Client: The target is an mRNA interferase from Gemmatimonadaceae, possibly just one domain of it. Where does the minibinder sit?

Target sequence: MTGKSAGRVPLRGEVWQVELRPARGREQDGQRPAMIVSVDKFNRGASELVIVIPITKVNKQVASHVPVPRGEAGMEFDSYIKVEDIRSVSKERLVRYRGDLTWPRIEAVQRILRVLLDI

Starting binder: GDDDDDDDRRRRYFRMIVELYIKFLELEAQQDDMSDDEFDQLLEELAEEFREALRGFEDDDDDDDDDDDY

Modelled complex:
Amino acid sequence: MTGKSAGRVPLRGEVWQVELRPARGREQDGQRPAMIVSVDKFNRGASELVIVIPITKVNKQVASHVPVPRGEAGMEFDSYIKVEDIRSVSKERLVRYRGDLTWPRIEAVQRILRVLLDI
Amino acid sequence: GDDDDDDDRRRRYFRMIVELYIKFLELEAQQDDMSDDEFDQLLEELAEEFREALRGFEDDDDDDDDDDDY
């Protein structure tokens, strides 16, 4: 975030387009939607990092995936939050804001995180 | 053998990330019980713990799944 962009601070519960892998060819290749789960003050801080959970349109019927209906948070398709794939990324990888998840999605994600930790 | 076991590294990475995430949530829930300066100090300490822990984990060549396309 020290990067000189007119950046918006990501907030918990938002979905952003995020560059999760180095892109090849086109600049937008390798970008995926992801849920911001780190708390707002952490996102503002000097850490340069946020914690995100990637979102996919592929339904693998996995218990740790939280469905997000199309239209919510700017999702163009029925989508799935892959909670087990939670990771940190540099704020520099955040490309653009897409929309806000509803509280039931956020609560479901938090519940699954606690369950997965106990496995 | 166990030295190359990606499941073990991935489990430790997941555990580290989720435990730190929960510590951030708990700290946020107690924000009204402390000054802004104290909260910021504890948050930076968690962030530094996080950065140090990440240096012990390099996601190897496990590609993000092909089904990460949106």

Consultant: Its two helices cover a largely hydrophobic site including target V37, V39, F42, I51, I86, L113 and L117, while its acidic tail reaches nearby basic residues. All structures and outcomes here are computed predictions, not measurements.

Client: The first mutant has R10M, E19R, L54F and Y70V. Binder R10 pairs with target D85 near R87, E19 touches target L117, L54 meets target S88, and Y70 contacts target P33, K57 and M75 through F77. Is the set predicted to help, hurt or be neutral?

Consultant: To hurt. The mutant has no reliable placement, so contacts cannot single out a cause. The starting design remains the current lead.

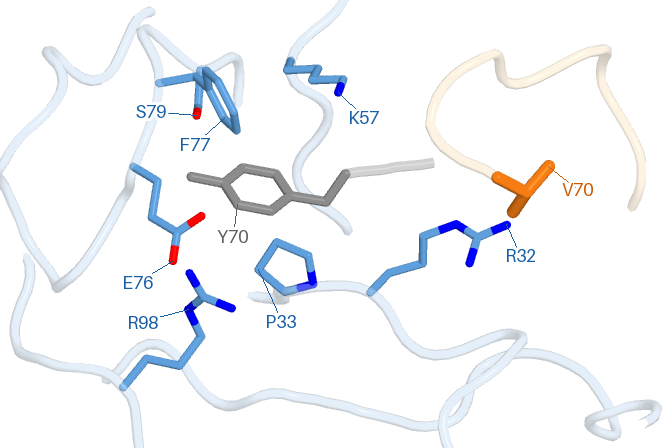
Y70V laid onto the earlier pose, with the old side chain gray, the new one orange, and target residues including P33, K57 and F77 blue. Throughout, dashed lines are the polar contacts of just the one model drawn; a bond that most other predictions lack is treated as absent in the text.

Client: Take R10Y, F39D, R51M and D67L. Binder R10 pairs with target D85, F39 rests on target K41, R51 grazes target S47, and D67 has no steady partner. Which is predicted to bind more tightly, mutant or current lead?

Consultant: The current lead. The mutant's position is uncertain. Losing the R10 salt bridge or F39 packing might matter, but neither is isolated.

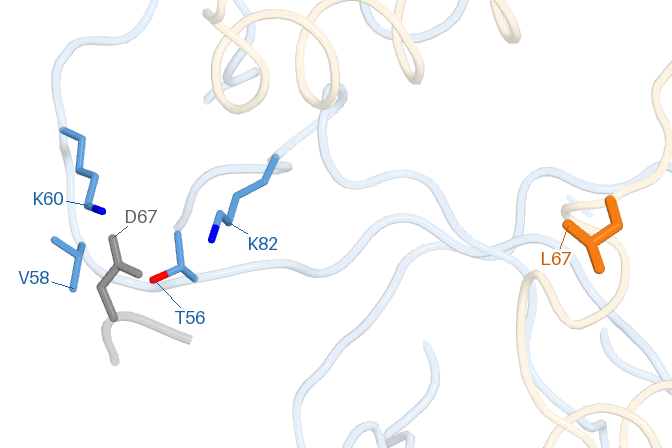
D67L laid onto the earlier pose, near target T56, V58, K60 and K82.

Client: F14W changes a ring lying against target E84, I86 and L116, and E28Y a glutamate that pairs with target R12 and touches V39. What's the predicted effect?

Consultant: Negative. No clear binding arrangement emerges. Tryptophan may be too bulky there, or the lost negative charge may matter.

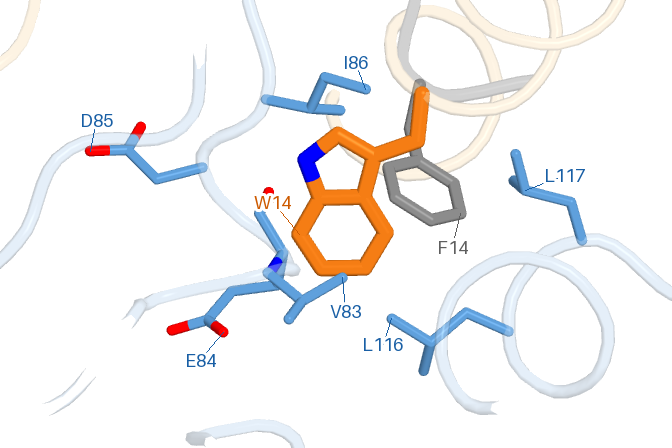
F14W beside target E84, I86, L116 and L117.

Client: Rate I17V, Y21H, F24Y and D68E. Binder I17 touches target I86, Y21 target V37 and L113, and F24 target V39, F42 and I51, while D68 brushes target T56.

Consultant: They are predicted to hurt. The new contacts are uncertain, but making first-helix side chains smaller or more polar plausibly suits this greasy surface poorly.

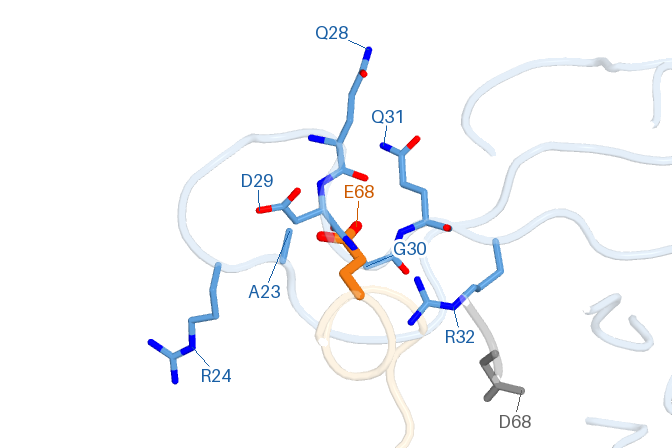
D68E laid onto the earlier pose, with target R24, Q28, D29 and R32.

Client: With R15E and L43I, the old arginine lies on target L117 and the leucine on target K41 and F42. Does this mutant or the current lead look tighter?

Consultant: Neither; their predicted binding is about equal. Binder E15 only skims target L117, and I43 keeps target F42, suggesting that another aliphatic side chain can do the leucine's job. Neither substitution is kept.

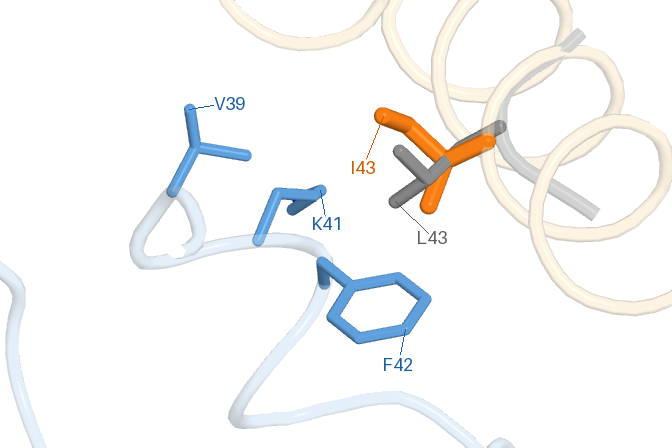
L43I beside target V39, K41 and F42.

Client: What's the effect of L54H, where the second-helix leucine rests against target S88?

Consultant: Neutral, as modelled. Histidine touches target L49 and S88 and hydrogen bonds to the serine's side chain and backbone. Those bonds may only repay the cost of taking polar groups out of water. The current lead stands.

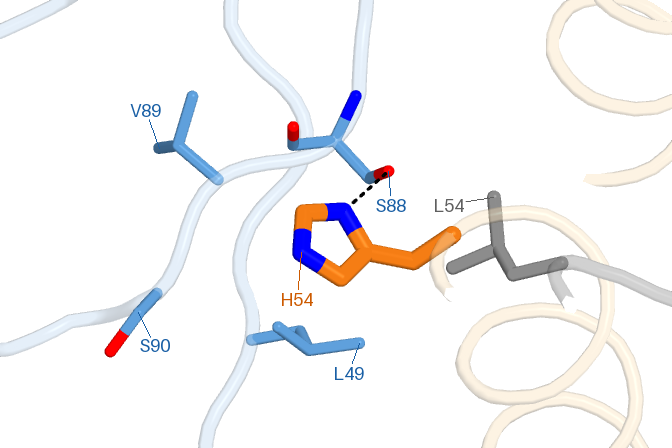
L54H among target L49, S88, V89 and S90.

Client: F24L replaces the first-helix ring contacting target V39, F42 and I51. Does it help, hurt or change little?

Consultant: It helps predicted binding greatly, and this mutant becomes the current lead. Leucine keeps target V39 and F42 but loses I51, and binder A47 loses target F42. Those losses don't explain the gain; perhaps the smaller, more flexible side chain lets the helices seat with less strain.

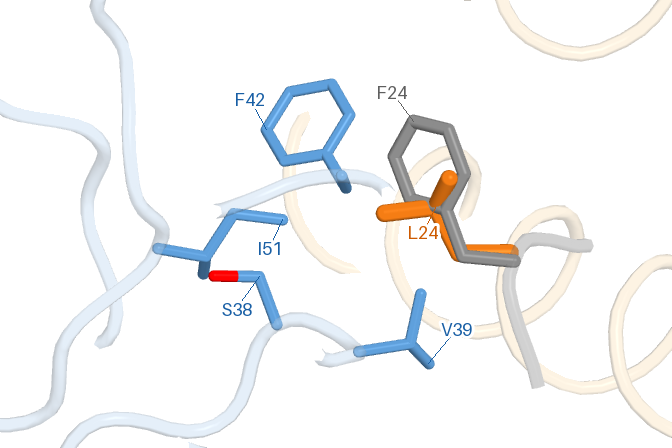
F24L beside target V39, F42 and I51.

Client: Compare a mutant carrying F14D and D68A with the current lead. Binder F14 occupies the patch around target I86 and L116, and D68 lightly touches target R32 and T56.

Consultant: The current lead is predicted to bind far more tightly. The mutant cannot be placed dependably. A carboxylate facing hydrophobic side chains is the likelier cause, though the tail substitution cannot be excluded.

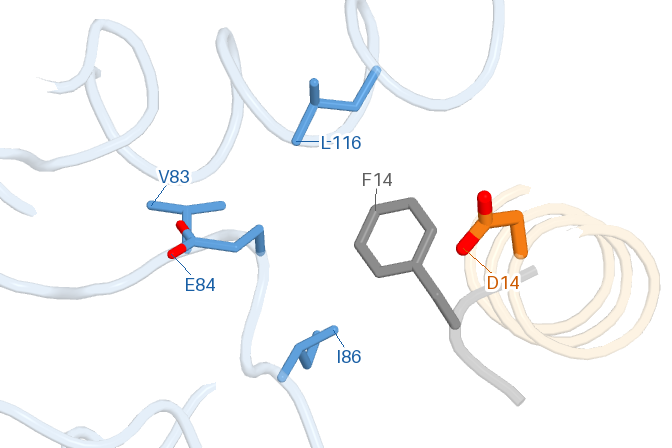
F14D laid onto the earlier pose, near target V83, E84, I86 and L116.

Client: What effect do R15L, V18N, L25E and F39Q have? Binder V18 sits against target L113 and L117, and F39 against target K41. R15 grazes target L117, and L25 skims target R12, V39, Q110 and R114.

Consultant: Strongly negative in the prediction, with no trustworthy pose, so none is kept. Polar groups at binder positions 18, 25 and 39 probably weaken the hydrophobic face, but their shares are unknown.

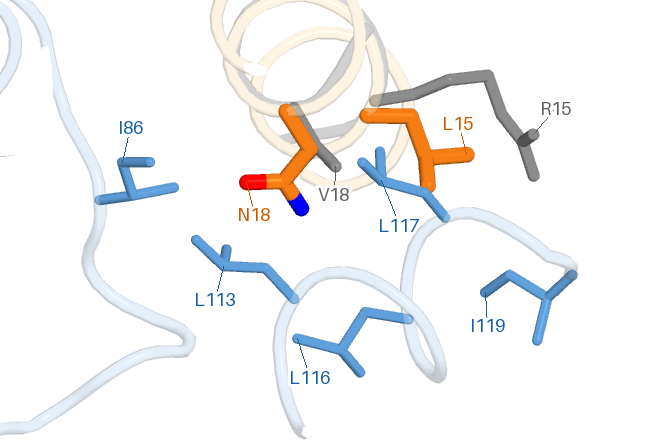
V18N and R15L near target I86, L113, L116 and L117.

Client: How do R10K and Y21W rate? In the current lead, binder R10 has no stable contact, and Y21 lies on target V37 and L113.

Consultant: They help predicted binding, and both enter the current lead. Binder K10 also lacks a steady partner. W21 keeps the tyrosine's contacts, reaches target Q110 and R114, and hydrogen bonds to the target V37 backbone. Binder V18 gains target I86, while I22 loses target R114. Tryptophan's broad ring and NH donor offer a plausible explanation, though it is not tested alone.

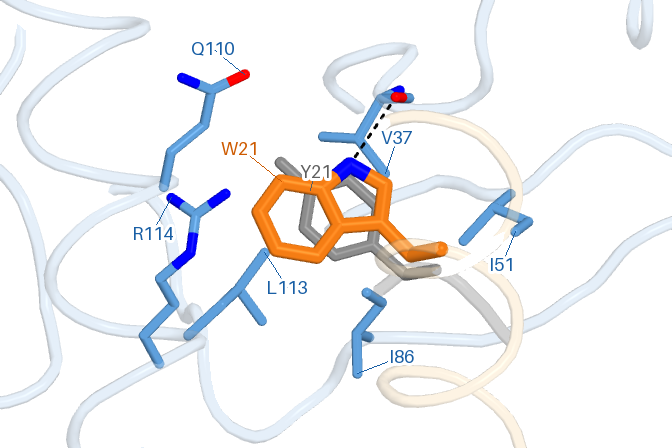
Y21W among target V37, Q110, L113 and R114.

Client: Consider W21V, L24F, L25W and D62N. Binder W21 has those contacts, L24 touches target V39 and F42, L25 skims the area around target Q110, and D62 brushes target R87. Which should bind more tightly, mutant or current lead?

Consultant: The current lead, by a wide predicted margin. Binder V21 touches only target V37 and I51, F24 keeps the leucine's partners, and N62 has no steady one. W25 meets target R12, V37 and Q110 and takes over the backbone hydrogen bond. Binder I22 and E26 gain target R114, but F14, V18 and L20 lose target L113, I86 and I51, respectively. Moving the tryptophan and restoring F24 may disturb packing along the helix.

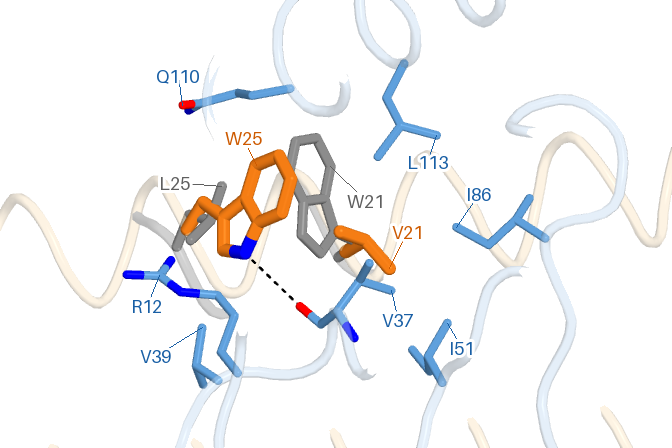
L25W and W21V with target R12, V37, I51 and Q110.

Client: What does Y70V do alone? The terminal tyrosine currently contacts target P33, T56, K57 and M75.

Consultant: Its computed effect is neutral, and it is not kept. Valine merely grazes target V58, and binder D40 loses its salt bridge to target K41. The tyrosine's packing apparently contributes little, perhaps because the tail is mobile.

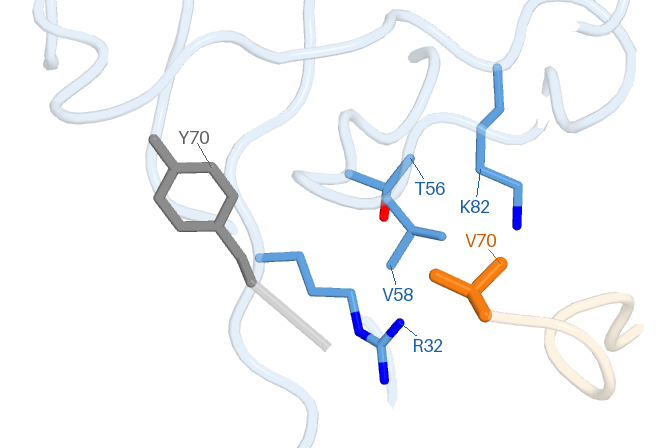
Y70V near target R32, T56 and V58, with the old binder laid onto the new pose.

Client: Do R15K, E19L, F39L and Y70R help, hurt or make no difference? Binder R15 and E19 touch target L117, F39 touches target K41, and Y70 has the contacts just described.

Consultant: They hurt predicted binding badly and are dropped. Binder K15 and L19 retain target L117, but L39 scarcely reaches target K41 and R70 has no lasting contact. The binder shifts, and its L20 loses target I51. Since valine is tolerated at position 70, losing the F39 ring is a suspect, though the altered charges could also matter.

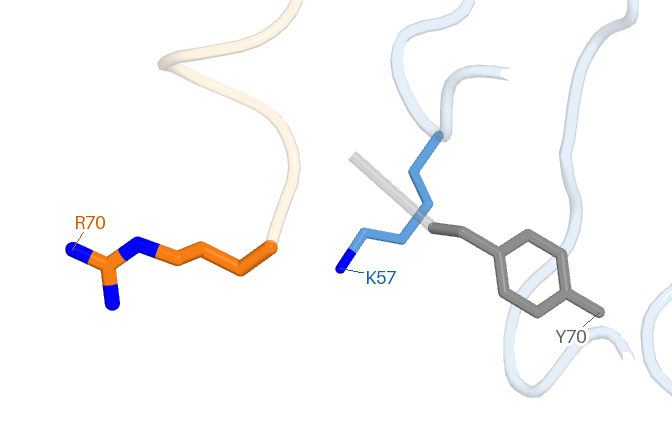
Y70R with target K57, the old binder laid onto the new pose.

Client: Now Y13N, F50L, L54H and D65I. Binder Y13 lies on target R87 and hydrogen bonds to the S88 backbone. F50 contacts target F42, L49 and S88, L54 touches target S88, and D65 has no regular partner. Is the mutant or the current lead favored?

Consultant: The mutant is predicted to bind more tightly and becomes the current lead. Binder L50 keeps the ring's partners and adds target I51, while H54 touches target L49 and again hydrogen bonds to S88. N13 disengages, and I65 brushes target R21, R32 and K82. Binder R51 gains a salt bridge to target E48, while binder L20 and D40 lose target I51 and K41. The second helix may fit better, but L54H alone is neutral in the starting design, so its bonds are an incomplete explanation.

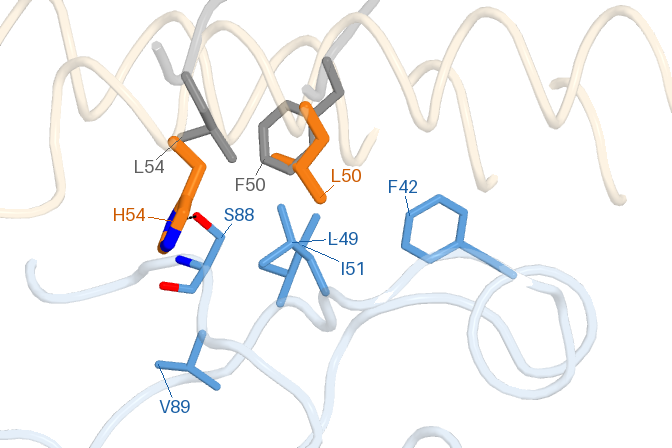
F50L and L54H beside target F42, L49, I51 and S88.

Client: What's the effect of L43K, replacing the leucine against target F42?

Consultant: Strongly negative, as predicted, so leucine stays. No convincing pose emerges. Given the earlier tolerance of isoleucine, the likely problem is burying a charge against the target's aromatic ring.

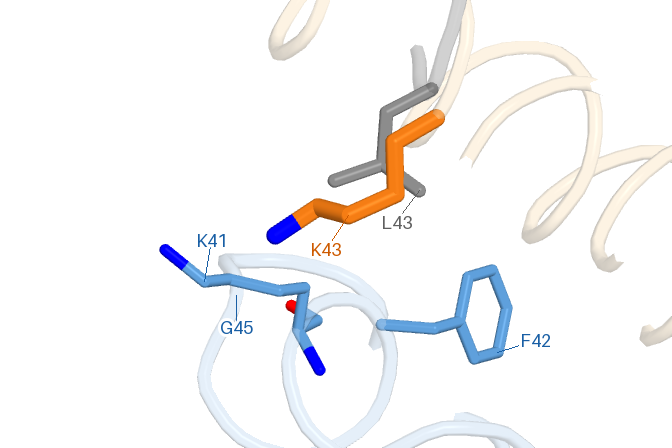
L43K laid onto the earlier pose, near target K41, F42 and G45.

Client: Rate D69P, at a tail aspartate that just reaches target K57.

Consultant: Neutral in the prediction, and not adopted. Proline rests on target D29, binder I65 gains target L20, and binder D68 forms a backbone hydrogen bond with target R32. The tail seems to exchange partners with little net benefit.

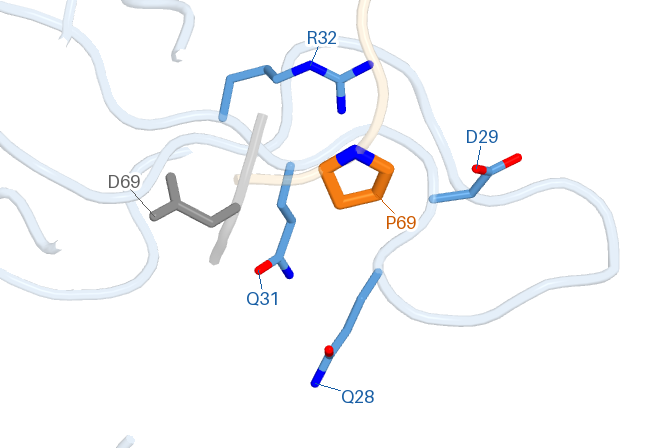
D69P near target Q28, D29 and R32, with the old binder laid onto the new pose.

Client: E19R reverses the charge of a residue touching target L117. Which is expected to bind more tightly, mutant or current lead?

Consultant: Neither; they are modelled as about equivalent, so glutamate stays. Arginine still touches target L117, while binder D68 pairs with target K60 and D69 meets target R32. The L117 contact probably uses the side chain's carbon stem, which either residue supplies.

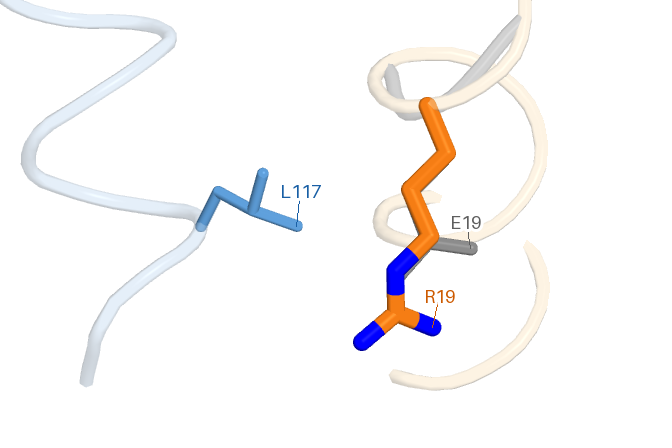
E19R beside target L117.

Client: Which design is best overall?

Consultant: The one carrying R10K, Y13N, Y21W, F24L, F50L, L54H and D65I. Its predicted binding is far better than the starting design's, and its interface is confidently modelled.

Final binder: GDDDDDDDRKRRNFRMIVELWIKLLELEAQQDDMSDDEFDQLLEELAEELREAHRGFEDDDDDDIDDDDY

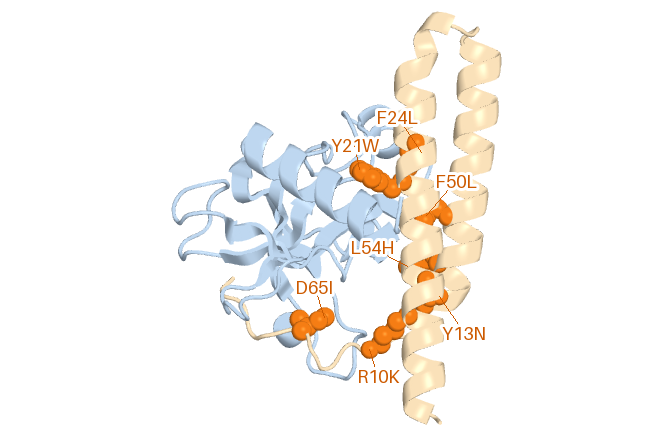
The whole final complex, with the target pale blue, the binder pale orange, and side chains that differ from the start as orange spheres.

Client: What does this target want from a binder?

Consultant: The predictions favor two helices with a well-fitted hydrophobic face. On the first, binder F14, I17 and V18 cover the patch formed by target I86, L113, L116 and L117. Binder W21 adds a broad ring and a hydrogen bond to the target V37 backbone. Leucine in place of phenylalanine at position 24, against target V39 and F42, is the clearest individual gain.

On the second helix, they favor aliphatic side chains at positions 43 and 50 around target F42. At the edges, binder F39 meets target K41, R51 pairs with target E48, and H54 hydrogen bonds to target S88, though none has a demonstrated benefit alone.

Avoid lysine at binder position 43 and, on the less certain evidence of combined substitutions, polar residues at 14 and 18 or a small side chain at 21. Charge reversals at 15 and 19 and single substitutions at the tail's tip appear tolerated but bring no predicted gain.